Student: Which surface of the target does the binder cover?

Tutor: The target is a DUF1934 domain-containing protein from Lactobacillus. The binder, a nanobody, lies across beta strands that present both hydrophobic and polar side chains. All structures and binding effects here are computed estimates, untested by experiment.

Student: The target sequence is: MTKVKIDFTSRITQGKENETFTKKCQGELIESGETTRVSYLEDGKVPVKILIRENNVIIRRGRDQNNYSQLHFIVGERKDCRYVAQGYQMDLQSTTEFIKFFSKNNNSRELQIEYNLYSGLYLIGNYTVTLIFT

The starting binder is: QVQLVESGGGLVQAGGSLRLSCAASGSLRFAIMAGWYRQAPGKQRELVAAIPADGKTNYADSVKGRFTLSRDNAKNTVYLQMNSLKPEDTAVYYCNVIGMPEYWGQGTQVTVSS

In silico complex, binder last:
Amino acid sequence: MTKVKIDFTSRITQGKENETFTKKCQGELIESGETTRVSYLEDGKVPVKILIRENNVIIRRGRDQNNYSQLHFIVGERKDCRYVAQGYQMDLQSTTEFIKFFSKNNNSRELQIEYNLYSGLYLIGNYTVTLIFT
Amino acid sequence: QVQLVESGGGLVQAGGSLRLSCAASGSLRFAIMAGWYRQAPGKQRELVAAIPADGKTNYADSVKGRFTLSRDNAKNTVYLQMNSLKPEDTAVYYCNVIGMPEYWGQGTQVTVSS
Repeated sequence: MTKVKIDFTSRITQGKENETFTKKCQGELIESGETTRVSYLEDGKVPVKILIRENNVIIRRGRDQNNYSQLHFIVGERKDCRYVAQGYQMDLQSTTEFIKFFSKNNNSRELQIEYNLYSGLYLIGNYTVTLIFT
Repeated sequence: QVQLVESGGGLVQAGGSLRLSCAASGSLRFAIMAGWYRQAPGKQRELVAAIPADGKTNYADSVKGRFTLSRDNAKNTVYLQMNSLKPEDTAVYYCNVIGMPEYWGQGTQVTVSS
């Protein structure tokens, strides 16, 4: 178990519209075999757990069965994703362009994911996500 | 970052109507869901109405047929039309947008007198 600083950046685009979101958090990183697990509290409140494997990432955010999200990313596959708000389930789908997870420096790791998120045929946006673990 | 500002609350007699507005500083077309929650004194916050990205609106049973949620993406605004108001609808109403980050407004008070 390694305590890490987490620099989260996400950029969402659709056509000419874009938004960028950044967060800085502290959390834990655990490596076991081919799996890396990350856990932290977003804004000190919301548990986030990330499971990182080669070309396969799962991000779960939320405290309980009635309020959470689970995003699943597999390069080249359309994957089911889920948001549950006050018990109401919204079924979404991801299409993932790439996942990169690598060491930048001695004690620095970086996760990059590019994906599209859909609600049925409706494109919510293209996402580029970077997490830097220091 | 996106900010949400609620307006349109106030005092109204039972049977009356109010229209709540929630203006977003960013684009709502990226929202996975936009909606309204409410919290009455001593109660838990509860969902009132939600509109997912694909537009199929969901309502709490207690407000079905009386409240209408709509979204104007050109104005980055979510509206809650509240008709046939009852004293039980008295609460602070909060706008909520779910996207990559979750955003909440500061709340607007609705008071329905008997």

Numbering is sequential, without an antibody scheme. Each round edits the template, the best binder so far. What happens with isoleucine 32 to phenylalanine plus alanine 53 to valine?

Tutor: Predicted binding is reduced. In CDR1, Phe32 keeps isoleucine's contacts with target Tyr83, Leu92 and Leu117 and adds Met90 and Ile124. In CDR2, Val53 keeps target Tyr122 but loses Ile124. The larger pair may fit this hydrophobic patch less well, though neither edit is isolated.

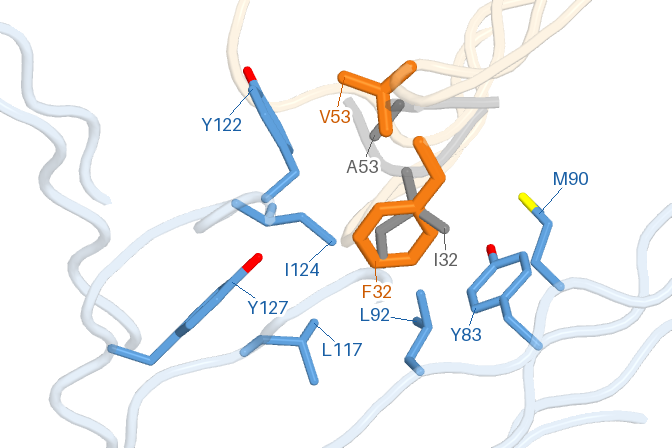
Isoleucine 32 to phenylalanine and alanine 53 to valine near target Tyr83, Tyr122 and Ile124, with old side chains gray, new ones orange and the target blue. Each close-up shows one of several predicted models, with close polar atoms joined by dashes; the description keeps to bonds found in a majority of the models.

Student: And phenylalanine 30 to glycine?

Tutor: That is predicted to be harmful. Phe30, in CDR1, lies against target Ile12, Thr13, Gln14, Glu17, Asn18 and Glu19. Glycine only grazes the target, so the loss of side-chain packing probably costs it.

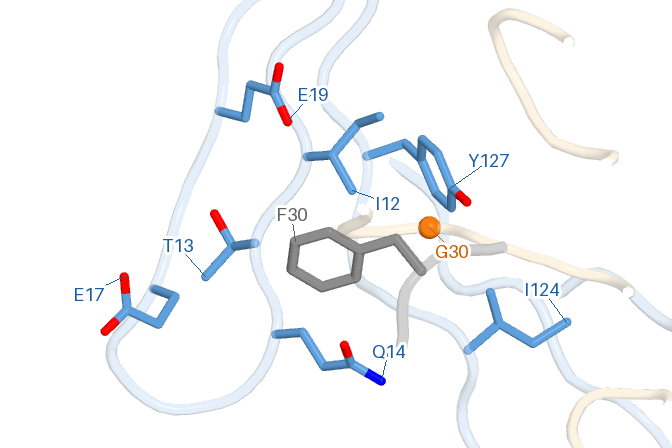
Phenylalanine 30 to glycine beside target Ile12, Gln14 and Glu17.

Student: What about asparagine 58 to threonine?

Tutor: Predicted binding is unchanged. Both versions of this CDR2 residue rest on target Tyr88. Threonine adds a hydrogen bond to it, which may merely replace one with water.

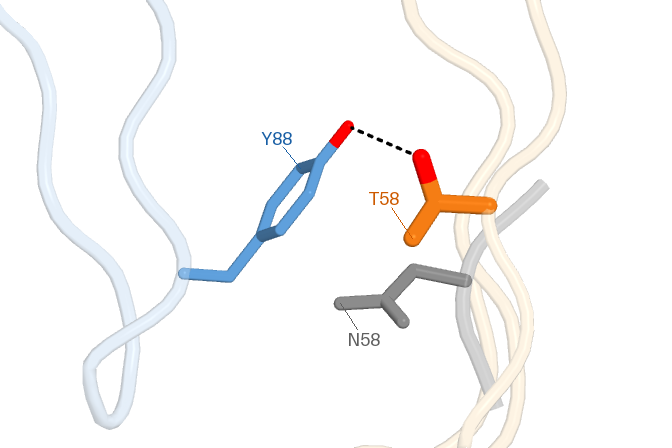
Asparagine 58 to threonine beside target Tyr88.

Student: Alanine 53 to lysine, with asparagine 58 to glutamate?

Tutor: Predicted binding is far weaker, and the binder has no reliable placement. Ala53 sits against target Tyr122 and Ile124, and Asn58 against Tyr88. Charges may suit these surfaces poorly, but either edit could be responsible.

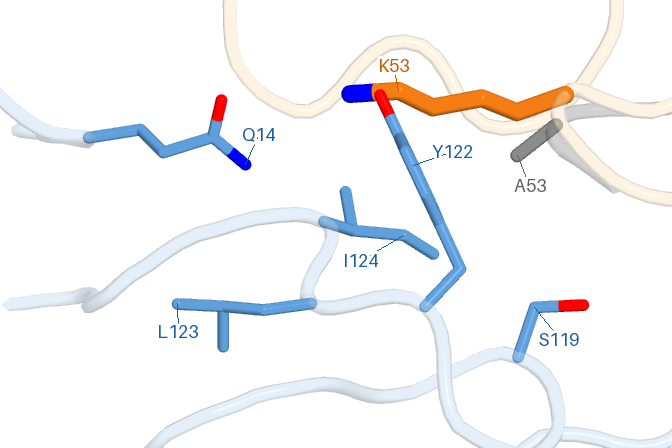
Alanine 53 to lysine, laid onto the template's pose, near target Tyr122 and Ile124.

Student: How does phenylalanine 30 to glutamine fare with methionine 33 to tryptophan?

Tutor: The pair underperforms badly in silico, leaving the binding position uncertain. Glutamine puts a polar group where the ring meets target Ile12, and tryptophan adds bulk where Met33, in CDR1, meets target Met90. Either could disturb the fit.

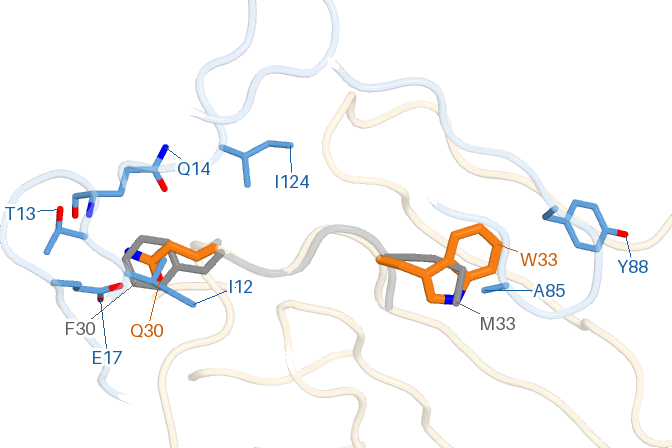
Phenylalanine 30 to glutamine and methionine 33 to tryptophan near target Ile12, Gln14 and Tyr88.

Student: Suppose we take phenylalanine 30 to valine and proline 52 to serine.

Tutor: Together they are predicted to be harmless. Val30 keeps only target Ile12. In CDR2, Ser52 loses proline's contact with target Tyr88, while binder Asp54 gains Tyr122. Covering Ile12 may be much of what position 30 contributes.

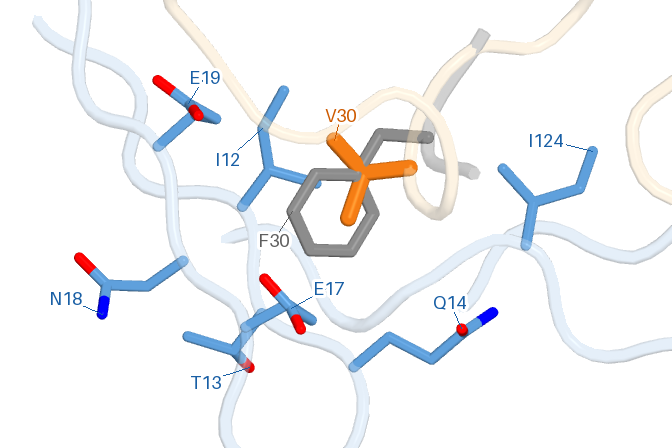
Phenylalanine 30 to valine near target Ile12, Gln14 and Glu19.

Student: Serine 27 to proline, plus methionine 33 to tryptophan?

Tutor: These are predicted to diminish binding. In CDR1, Pro27 packs against target Glu19, which serine only brushes. Trp33 still meets target Met90, but binder Pro101 loses target Phe21. Tryptophan 33 is in both this weaker pair and an earlier one, making it a suspect, though it never appears alone.

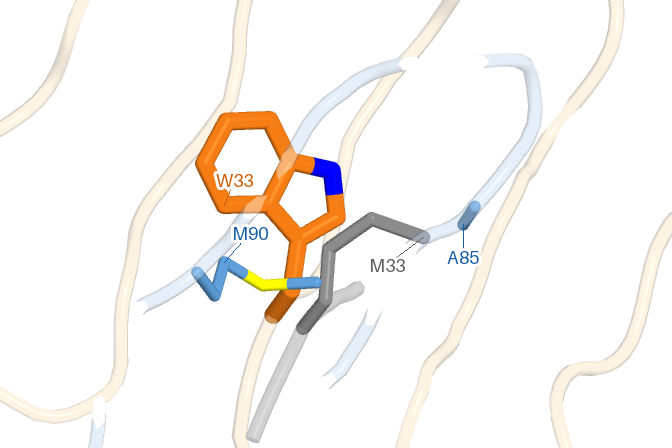
Methionine 33 to tryptophan near target Ala85 and Met90.

Student: What does proline 52 to threonine do?

Tutor: It leaves predicted binding about the same. The contact moves from target Tyr88 to Met90, apparently an even trade.

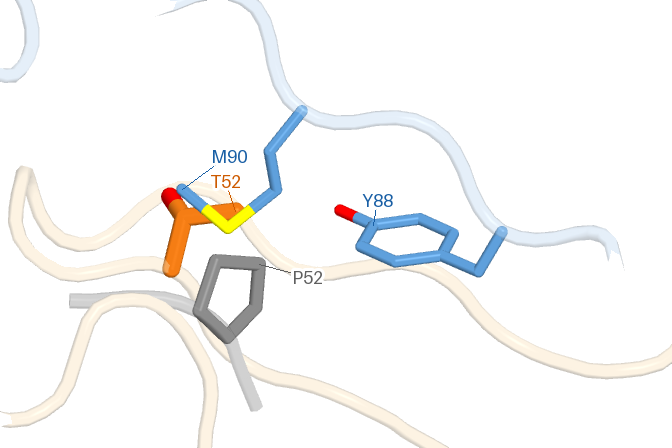
Proline 52 to threonine near target Tyr88 and Met90.

Student: And proline 52 to serine by itself?

Tutor: Predicted binding is again unchanged. Serine also exchanges target Tyr88 for Met90, so proline's rigid ring seems dispensable.

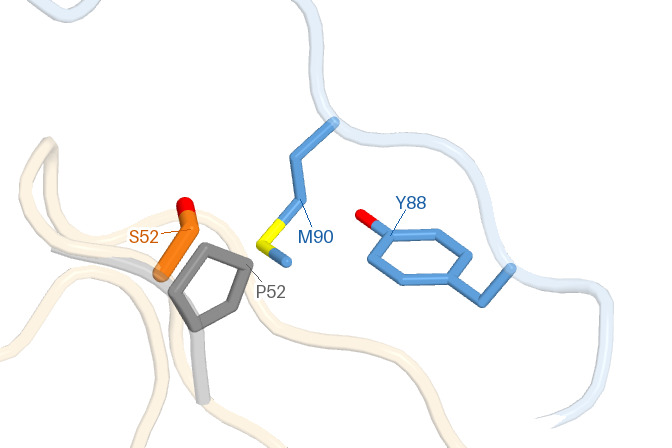
Proline 52 to serine near target Tyr88 and Met90.

Student: How about phenylalanine 30 to tryptophan with isoleucine 32 to threonine?

Tutor: Predicted binding is sharply reduced, with no dependable pose to inspect. Tryptophan may crowd the area around target Ile12, or threonine may be too small and polar for target Tyr83, Leu92 and Leu117.

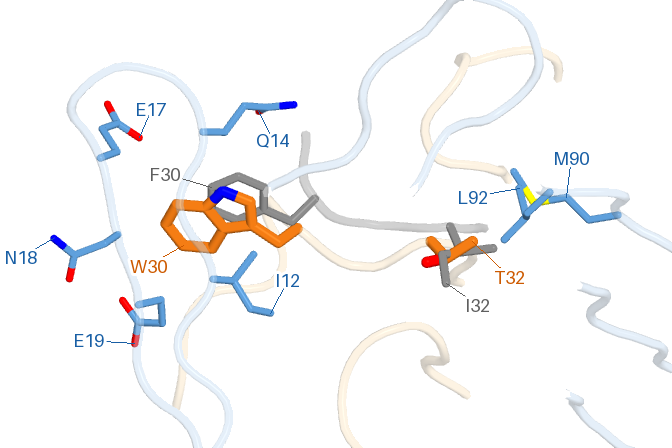
Phenylalanine 30 to tryptophan and isoleucine 32 to threonine near target Ile12, Met90 and Leu92.

Student: Phenylalanine 30 to isoleucine, alongside proline 52 to tyrosine?

Tutor: The combination is predicted to be harmless. Ile30 retains target Ile12 and Glu19, and Tyr52 spans target Tyr88 and Met90. Binder Met33 loses Met90, while binder Val2 and Tyr103 reach target Phe21. Gains and losses may cancel.

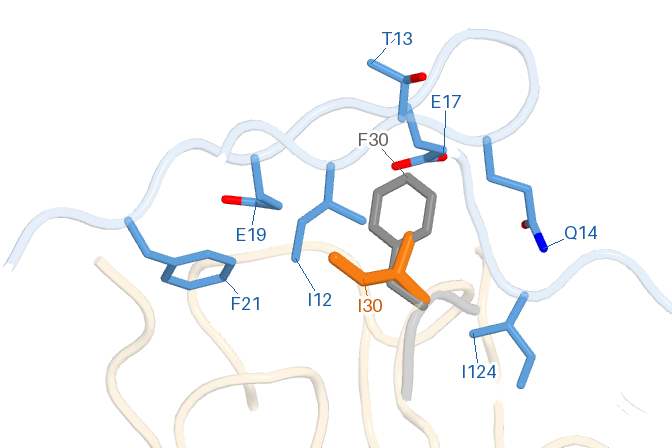
Phenylalanine 30 to isoleucine near target Ile12 and Glu19.

Student: What comes of phenylalanine 30 to lysine and aspartate 54 to asparagine?

Tutor: Predicted binding holds steady. Lys30 keeps target Ile12 and Gln14, perhaps through its hydrocarbon stem. Asn54, in CDR2, hydrogen bonds to the backbone of target Ser119, which aspartate hardly reaches, but binder Ala53 loses target Ile124. The template is still the starting binder.

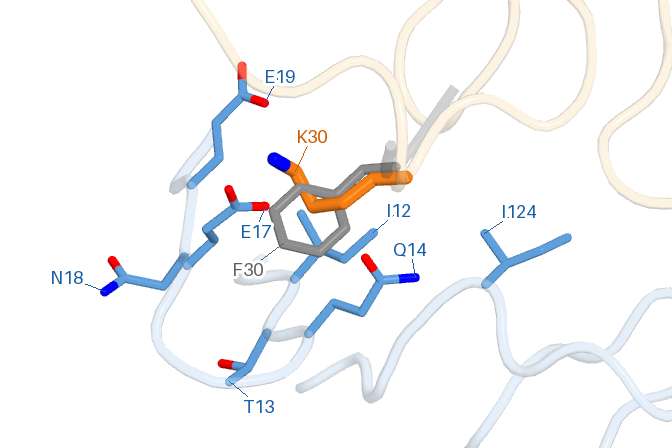
Phenylalanine 30 to lysine near target Ile12 and Gln14.

Student: And phenylalanine 30 to leucine with methionine 100 to histidine?

Tutor: Predicted binding is improved, and this becomes the template. Leu30 keeps the ring's contacts except target Thr13. In CDR3, Met100 only skims target Arg61 and Tyr115, whereas His100 packs against target Phe8 and Phe21. A ring among aromatics plausibly helps, but the credit belongs to the pair.

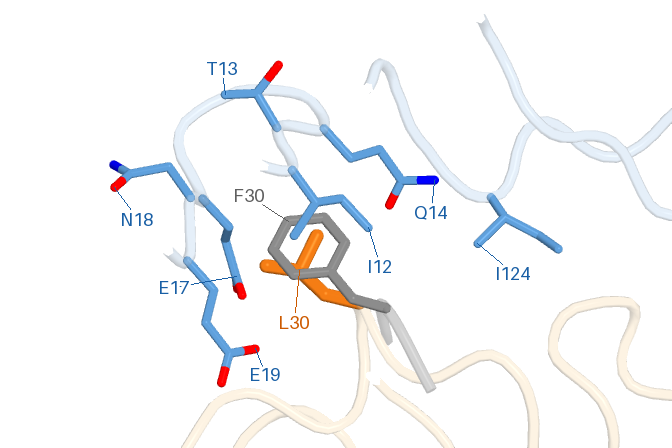
Phenylalanine 30 to leucine near target Ile12, Gln14 and Glu19.

Student: What about arginine 29 to lysine?

Tutor: Predicted binding is essentially unchanged, so arginine stays. This CDR1 residue still lies against target Glu17 but loses its salt bridge, suggesting that this particular ion pair adds little.

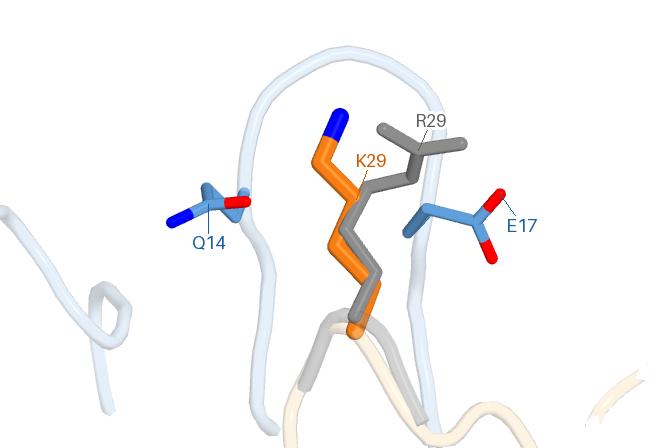
Arginine 29 to lysine near target Gln14 and Glu17.

Student: Proline 101 to alanine?

Tutor: That is predicted to boost binding, and it joins the template. Either residue at this CDR3 position touches target Phe21. Elsewhere, binder Met33 gains target Tyr88 and binder His100 gains target Arg11. Removing proline's constraint may let the loop settle better.

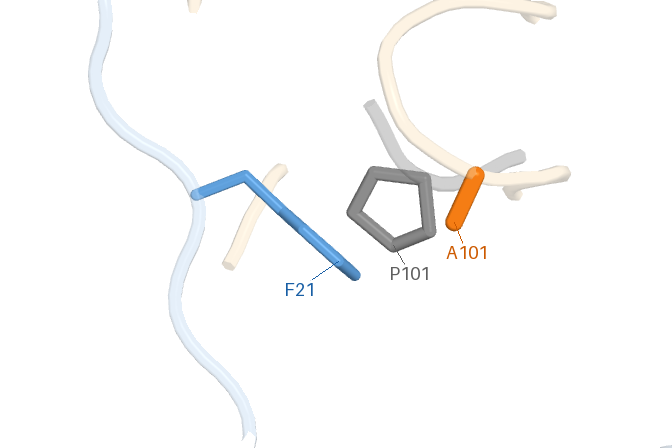
Proline 101 to alanine beside target Phe21.

Student: How does histidine 100 to glutamate compare?

Tutor: It underperforms in silico, so histidine stays. In the current template, His100 hydrogen bonds to target Ser10 and packs against Ser10, Arg11, Ile12, Phe21 and Tyr127. Glutamate keeps the bond but packs only against Phe21 and Tyr127. A charged carboxylate probably fills this largely hydrophobic spot less well than a ring.

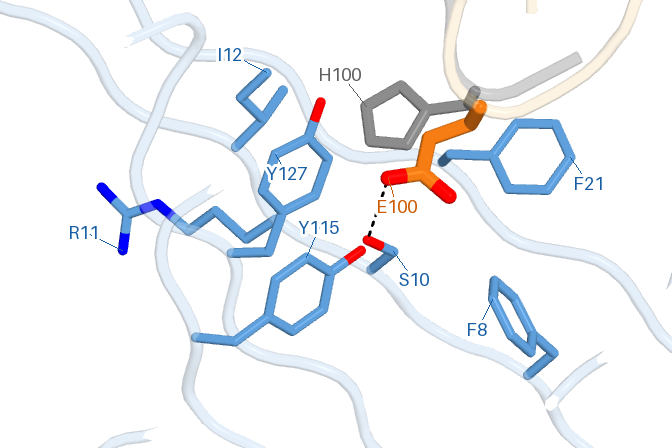
Histidine 100 to glutamate near target Ser10, Ile12, Phe21 and Tyr127.

Student: And proline 52 to leucine?

Tutor: Predicted binding is stronger, and leucine is kept. Proline by now only grazes target Tyr88, while leucine packs against Met90. Serine, threonine and tyrosine could also reach Met90 without a gain, so leucine's nonpolar shape may fit better, although the template has changed since those rounds.

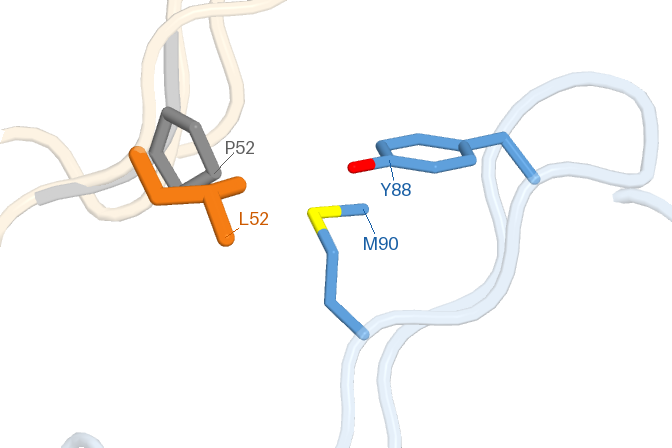
Proline 52 to leucine near target Tyr88 and Met90.

Student: Which design is best overall?

Tutor: This last one, combining Leu30, Leu52, His100 and Ala101. Its predicted binding is far stronger than the starting binder's, and its interface is modelled with confidence. Its sequence is: QVQLVESGGGLVQAGGSLRLSCAASGSLRLAIMAGWYRQAPGKQRELVAAILADGKTNYADSVKGRFTLSRDNAKNTVYLQMNSLKPEDTAVYYCNVIGHAEYWGQGTQVTVSS

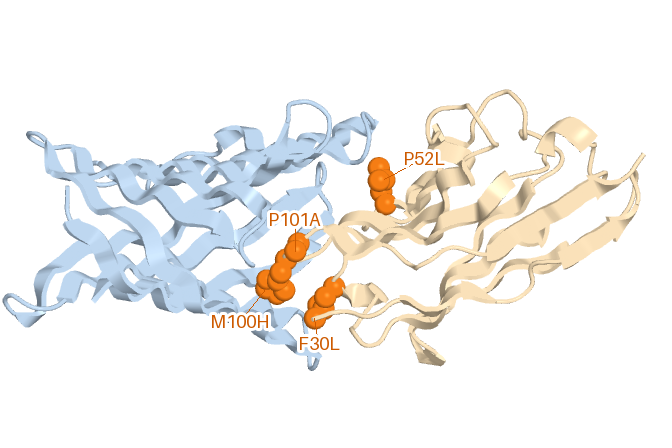
The final complex, with the target pale blue, the binder pale orange and side chains that differ from the start as orange spheres.

Student: So what does this target want from a binder?

Tutor: The predictions favor close, mostly nonpolar packing across its strands. Binder position 30 needs a side chain covering target Ile12. Leucine serves in the best design, and valine, isoleucine and lysine are tolerated in paired edits. Binder Ile32 and Ala53 fit the patch around target Tyr83, Leu92, Tyr122 and Ile124, while binder Met33 and Leu52 meet target Met90.

In CDR3, they favor histidine at 100, bonded to target Ser10 and lying against Phe21 and Tyr127, with a small alanine beside it at 101. Adding a hydrogen bond at binder position 58 or losing the salt bridge at 29 makes little predicted difference.

They argue against glycine at 30 and glutamate at 100. Judging only from paired edits, they also advise caution with glutamine at 30, proline at 27, tryptophan at 30 or 33, replacing Ile32, enlarging Ala53, and charges at 53 and 58.